User: The target is an anti-sigma factor antagonist from Bacillaceae: MIQLSYSISGEHIVIQLSGDLDIESTELIEQELIPMLEKYQSIRLDFEKVLFVDSSGIGILMFLVQTLQEQNKEITICNVTAEVMEVLKLLQIPEILGESIFA

The starting nanobody is: EVQLVESGGGLVQAGGSLRLSCAASGFTGDPVYMGWYRQAPGKQRVVVASIIGGGLIFYSNSVKGRFTISRDNAKNTVYLQMNSLKPEDTAVYYCAKLFNYGGISIDDLYSYWGQGTQVTVSS

How does it sit on the target?

Reply: It lies against a mostly helical surface. CDR2 covers the area around target Phe63, CDR1 and framework residues hydrogen-bond to target Gln66, and CDR3 meets target Ser55, Ile58 and Leu91. All structures and binding outcomes here come from computation, not measurement. Numbering is sequential along each chain, and residues are the binder's unless marked as the target's. Each step alters the template, meaning the best design so far.

User: Leu98 in CDR3 grazes target Ile58, Met62, Leu91 and Ile93. What is the verdict on Leu98 to Val: tighter, looser or the same?

Reply: Far looser, by prediction. No reliable pose emerges. Valine may be too short to fill this hydrophobic space.

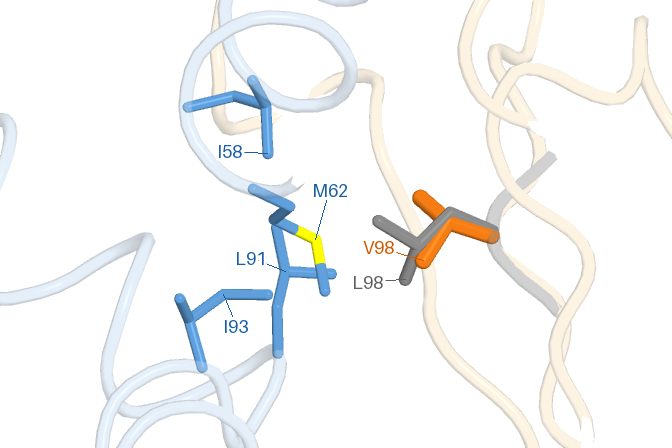
Leu98 (gray) to Val (orange), overlaid on the earlier pose, with target Ile58, Met62, Leu91 and Ile93 (blue). Only one of the repeated predictions is pictured each time, with dashes for its possible hydrogen bonds; the text counts only contacts that most of the models share.

User: Phe58 in CDR2 rests against target Phe63, Gln66, Thr67 and Glu70. Is Phe58 to Asn harmful or helpful?

Reply: Very harmful in the model, which cannot place the binder confidently. A small amide probably cannot replace the ring's broad contact.

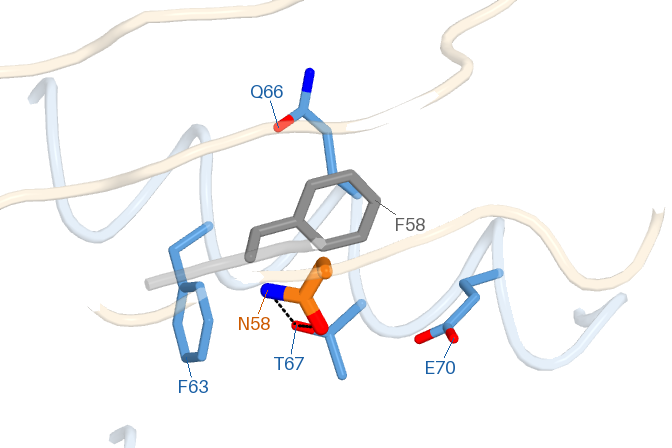
Phe58 to Asn, with target Phe63, Gln66, Thr67 and Glu70.

User: Ser111 in CDR3 touches target Leu91 and hydrogen-bonds to its backbone. Does Ser111 to Trp do anything to binding?

Reply: Yes, it strengthens predicted binding and joins the template. Tryptophan keeps both interactions and adds target Met62 and Ile96. Covering this hydrophobic patch likely outweighs Asn100 losing target Ser55 and Trp113 losing target Ile96.

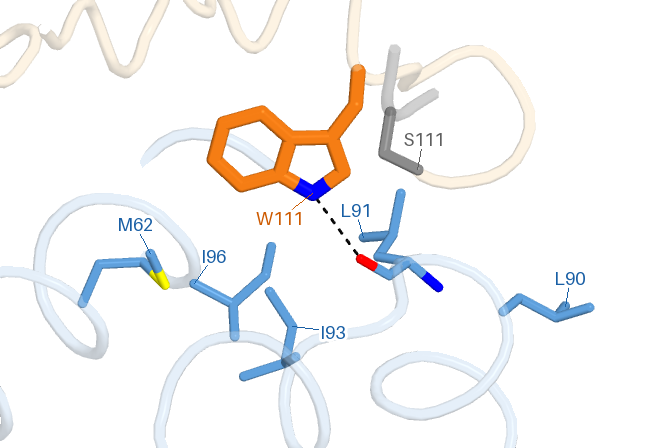
Ser111 to Trp, with target Met62, Leu91 and Ile96.

User: Asp107 in CDR3 has no lasting target contact. Is Asp107 to Arg tighter, looser or the same?

Reply: About the same, as computed, so Asp107 stays. Arginine finds no steady partner either, which may be why reversing the charge matters little.

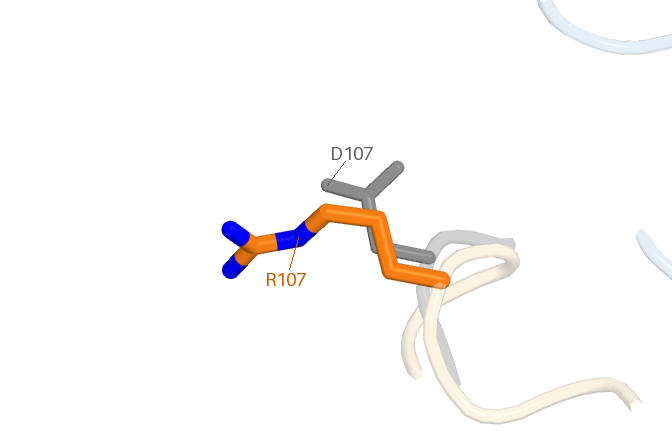
Asp107 to Arg, with no target residue close enough to draw.

User: Ile52 in CDR2 presses on target Gly59, Ile60 and Phe63. Does Ile52 to Thr hurt or help?

Reply: It is predicted to help, and the template takes it. Threonine only brushes those residues, while Asn100 and the Ile104 backbone gain contacts with target Ser55. Less bulk against the helix may let CDR3 settle better.

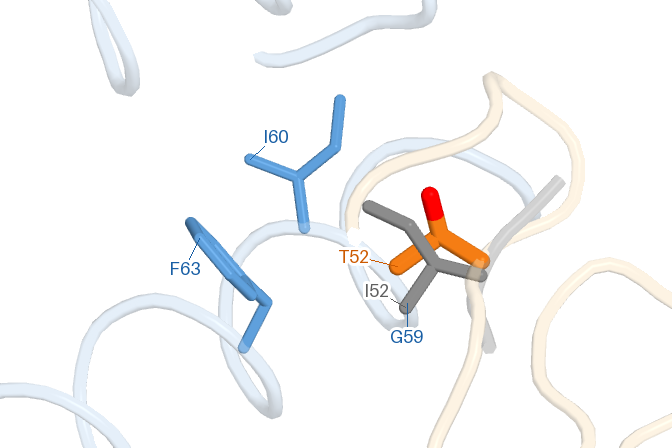
Ile52 to Thr, with target Gly59, Ile60 and Phe63.

User: Leu109 in CDR3 lies against target Ser55, Ile58 and Leu91. Does Leu109 to Ile affect binding?

Reply: Yes, it weakens modelled binding. Isoleucine loses target Ile58, and Ile104 loses its backbone hydrogen bonds to target Ser55. Branching nearer the backbone may unsettle the loop.

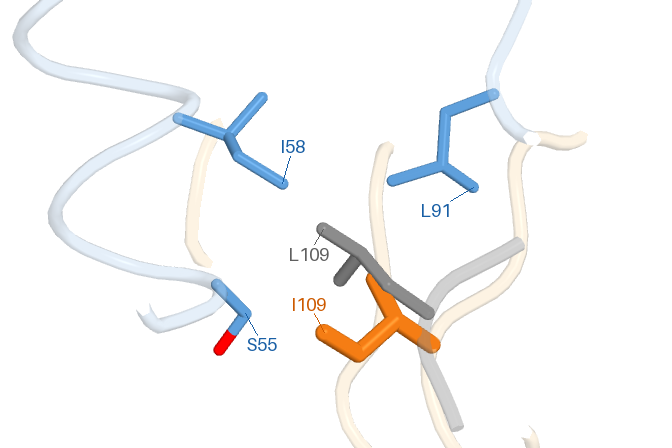
Leu109 to Ile, with target Ser55, Ile58 and Leu91.

User: Ile57 in CDR2 just skims target Phe63. What is the verdict on Ile57 to Trp?

Reply: Looser, in the prediction. Tryptophan adds bulk but still only skims that ring. Ile104 loses a hydrogen bond to target Ser55, though the local contacts do not explain why.

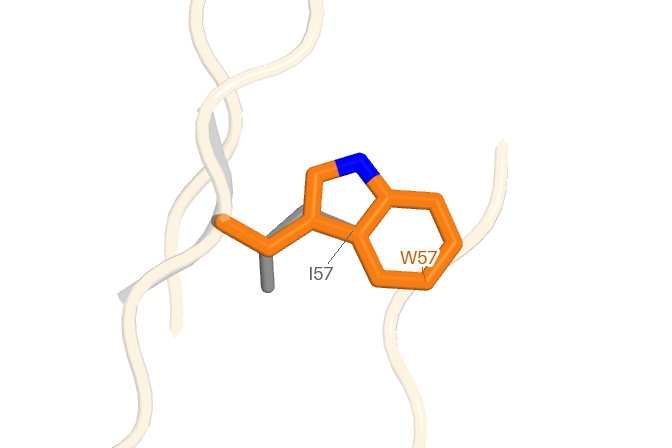
Ile57 to Trp, with no target residue close enough to draw.

User: Back at Leu109, against target Ser55, Ile58 and Leu91, is Leu109 to Val harmful or helpful?

Reply: Harmful, as modelled. Like isoleucine, valine loses target Ile58 and costs Ile104 its bonds to target Ser55, suggesting that leucine's shape matters beyond its hydrophobicity.

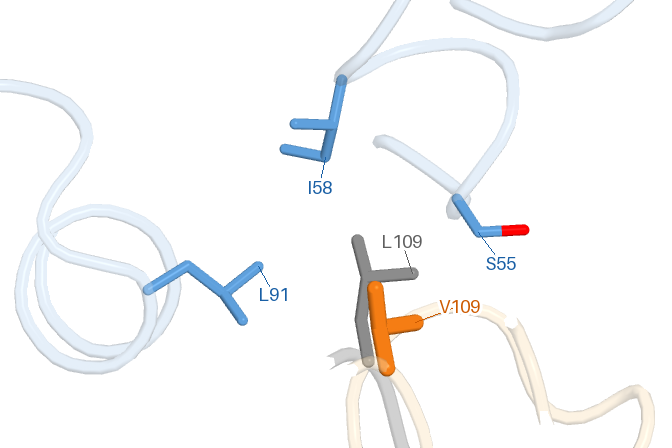
Leu109 to Val, with target Ser55, Ile58 and Leu91.

User: Phe58 spans the target helix from Phe63 to Glu70. Does Phe58 to Arg change anything?

Reply: Yes, predicted binding weakens sharply, with no dependable pose. Arginine could in principle pair with target Glu70, but apparently cannot stand in for the ring.

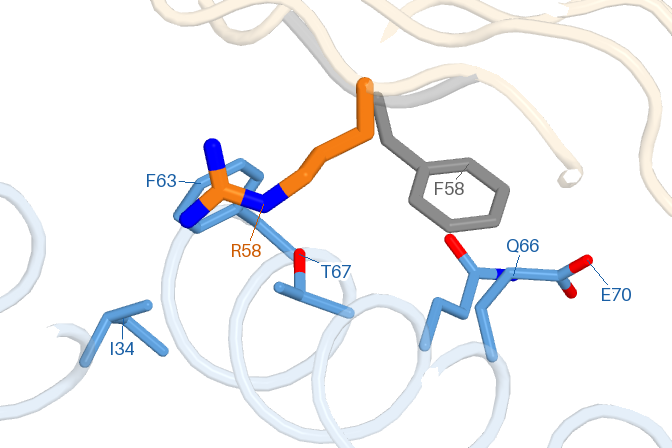
Phe58 to Arg, overlaid on the earlier pose, with target Phe63, Gln66, Thr67 and Glu70.

User: With Phe58 covering that same stretch, is Phe58 to Asn tighter, looser or the same on the current template?

Reply: Again far looser, as computed. Asparagine keeps target Phe63 and Gln66 but misses target Thr67 and Glu70, and Asn61 also loses contacts with that glutamate. The ring seems to secure this edge of the interface.

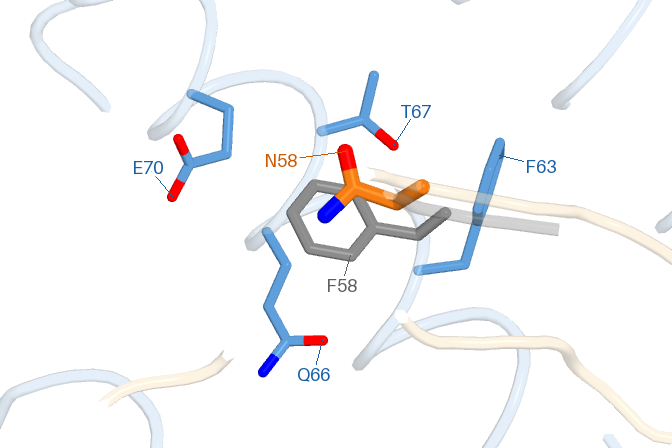
Phe58 to Asn, with target Phe63, Gln66, Thr67 and Glu70.

User: Asn100 in CDR3 leans on target Ser55. Is Asn100 to Asp harmful or helpful?

Reply: Harmful, by prediction. Aspartate gains a hydrogen bond to that serine while Ile104 loses one. The exchange may not repay the cost of partly burying a charge.

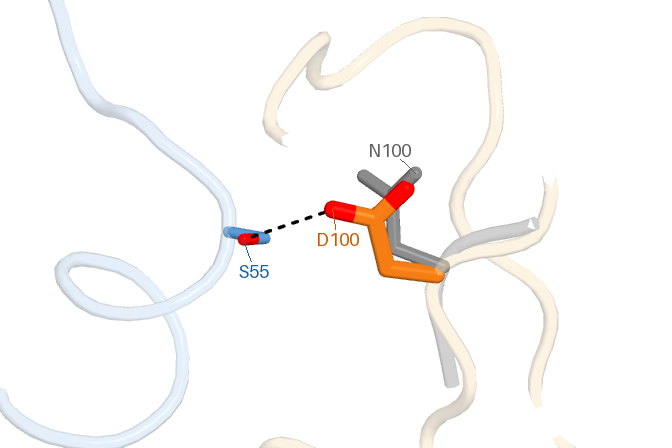
Asn100 to Asp, with target Ser55.

User: Tyr33 in CDR1 contacts target Gly59 and Met62 and hydrogen-bonds to target Gln66. Does Tyr33 to Arg affect binding?

Reply: Yes, it greatly weakens modelled binding, leaving the pose uncertain. A flexible, charged side chain probably suits this largely nonpolar spot poorly.

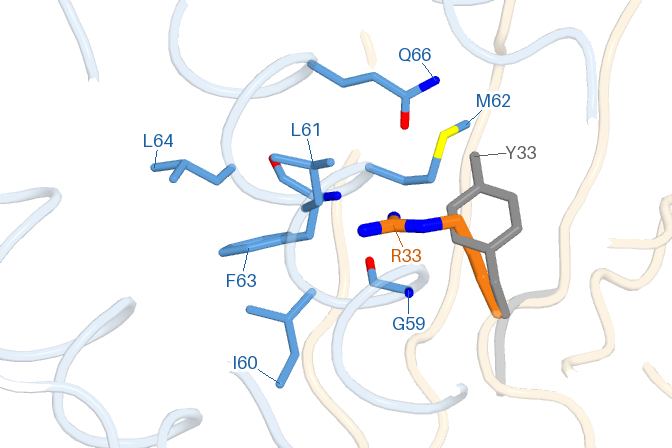
Tyr33 to Arg, overlaid on the earlier pose, with target Gly59, Met62 and Gln66.

User: Thr52 lightly touches target Gly59, Ile60 and Phe63. What is the verdict on Thr52 to Met?

Reply: Far looser, in the model. Methionine makes fuller contact there, but Ile104 loses its bonds to target Ser55 and Val32 leaves target Ser56. As with isoleucine, bulk here may prop neighboring loops away.

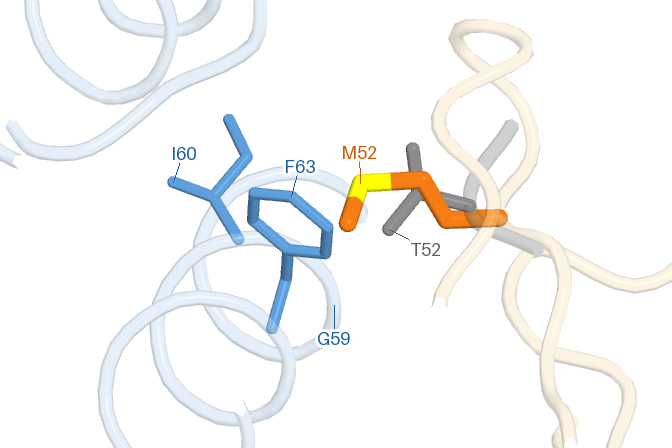
Thr52 to Met, with target Gly59, Ile60 and Phe63.

User: Ser50 in CDR2 now only grazes target Gln66. Does Ser50 to Arg hurt or help?

Reply: It is predicted to hurt badly, and no convincing complex forms. There is probably too little room for arginine.

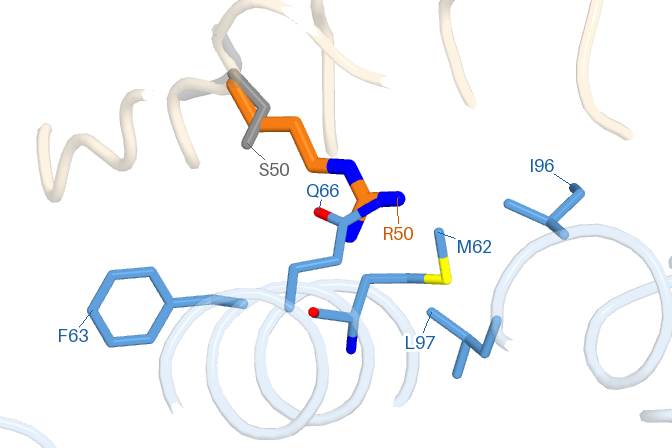
Ser50 to Arg, overlaid on the earlier pose, with target Met62, Phe63 and Gln66.

User: Ile106 in CDR3 sits on target Ile58 and Val87. Does Ile106 to Val do anything at all?

Reply: Not really; the swap is computed as neutral, and Ile106 stays. Valine keeps target Val87 and trades target Ile58 for target Asp54, apparently an even exchange.

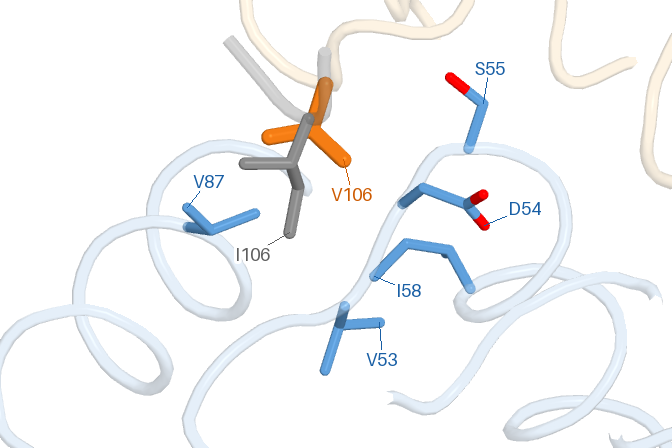
Ile106 to Val, with target Asp54, Ile58 and Val87.

User: Given Phe58's contacts with target Phe63, Gln66, Thr67 and Glu70, is Phe58 to Tyr tighter, looser or the same?

Reply: Looser, by prediction. Tyrosine keeps them and hydrogen-bonds to target Glu70, but Asn61 loses its bond to that residue's backbone. The hydroxyl may disturb an existing fit.

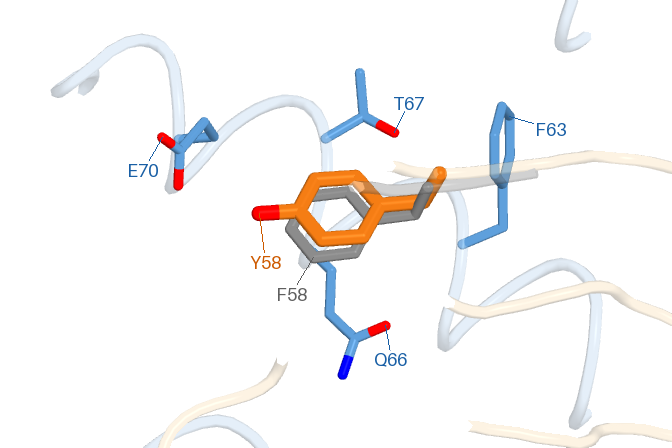
Phe58 to Tyr, with target Phe63, Gln66, Thr67 and Glu70.

User: Leu98 now rests on target Ile58. Is Leu98 to Thr harmful or helpful?

Reply: Very harmful, as modelled. Threonine makes no stable contact, and Asn100 and Ile104 lose contacts with target Ser55. Together with valine's result, this suggests that leucine's reach helps seat CDR3.

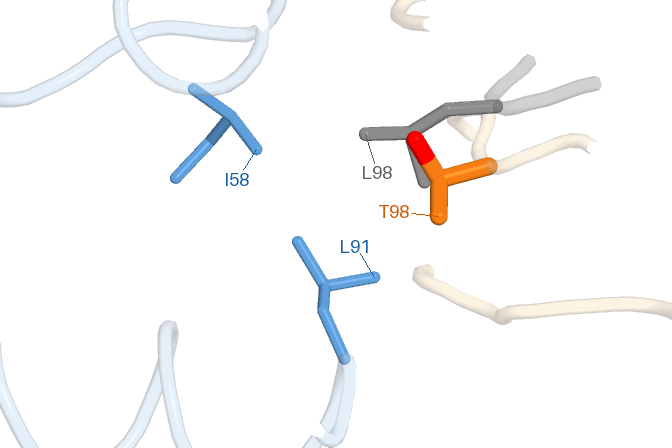
Leu98 to Thr, with target Ile58 and Leu91.

User: Tyr33 meets target Gly59, Met62 and Gln66. Does Tyr33 to Trp change binding?

Reply: Yes, predicted binding falls steeply, with no trustworthy pose. The larger ring may not fit, and it lacks tyrosine's hydroxyl for bonding to target Gln66.

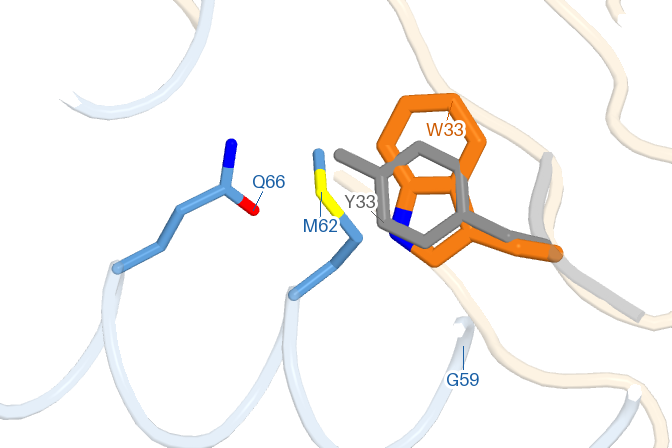
Tyr33 to Trp, overlaid on the earlier pose, with target Gly59, Met62 and Gln66.

User: Gly53 in CDR2 has no consistent target contact. What is the verdict on Gly53 to Leu?

Reply: Tighter, as computed, so it enters the template. Leucine reaches target Ile23, likely burying more hydrophobic surface. Ile106 also gains target Asp54 and Val84, while Leu98 shifts from target Ile58 to target Leu91.

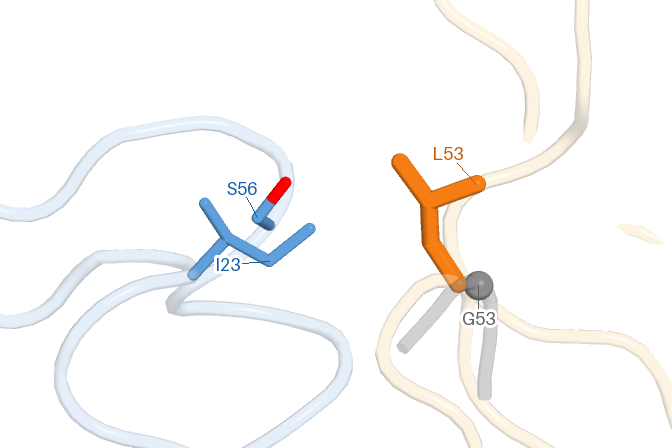
Gly53 to Leu, with target Ile23 and Ser56.

User: Which variant ranks highest overall?

Reply: The one combining Ser111 to Trp, Ile52 to Thr and Gly53 to Leu. It has a confidently modelled interface and is predicted to bind far better than the start.

Its sequence is: EVQLVESGGGLVQAGGSLRLSCAASGFTGDPVYMGWYRQAPGKQRVVVASITLGGLIFYSNSVKGRFTISRDNAKNTVYLQMNSLKPEDTAVYYCAKLFNYGGISIDDLYWYWGQGTQVTVSS

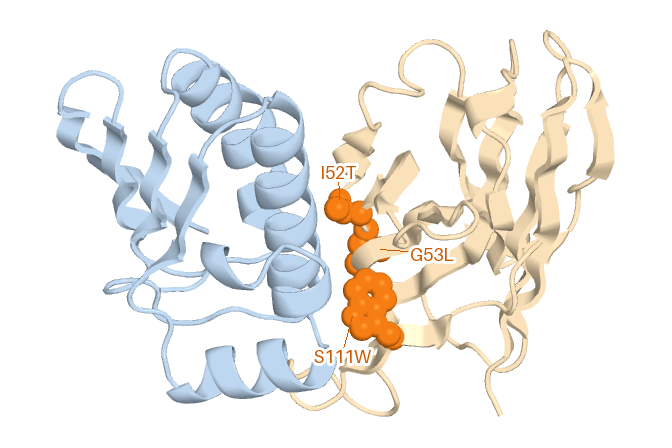
The final complex, with the target pale blue, the binder pale orange and the changed side chains as orange spheres.

User: What does this target want from a binder?

Reply: The predictions favor hydrophobic side chains shaped to its helices: Trp111 over target Met62, Leu91 and Ile96, Leu53 on target Ile23, and Leu98 and Leu109 around target Ile58 and Leu91. They favor particular rings, with Phe58 along the target helix from Phe63 to Glu70 and Tyr33 bonding to target Gln66. They also prefer small residues at binder positions 50 and 52, and neutral Asn100 beside target Ser55. Valine at 106 and arginine at 107 are tolerated.

They disfavor bulk where the helix comes close, shorter or beta-branched replacements for the CDR3 leucines, tryptophan at 33 or 57, and the charges tried at 33, 50, 58 and 100. An added contact or hydrogen bond can still lower predicted binding when neighboring ones are lost, especially those between the CDR3 backbone and target Ser55.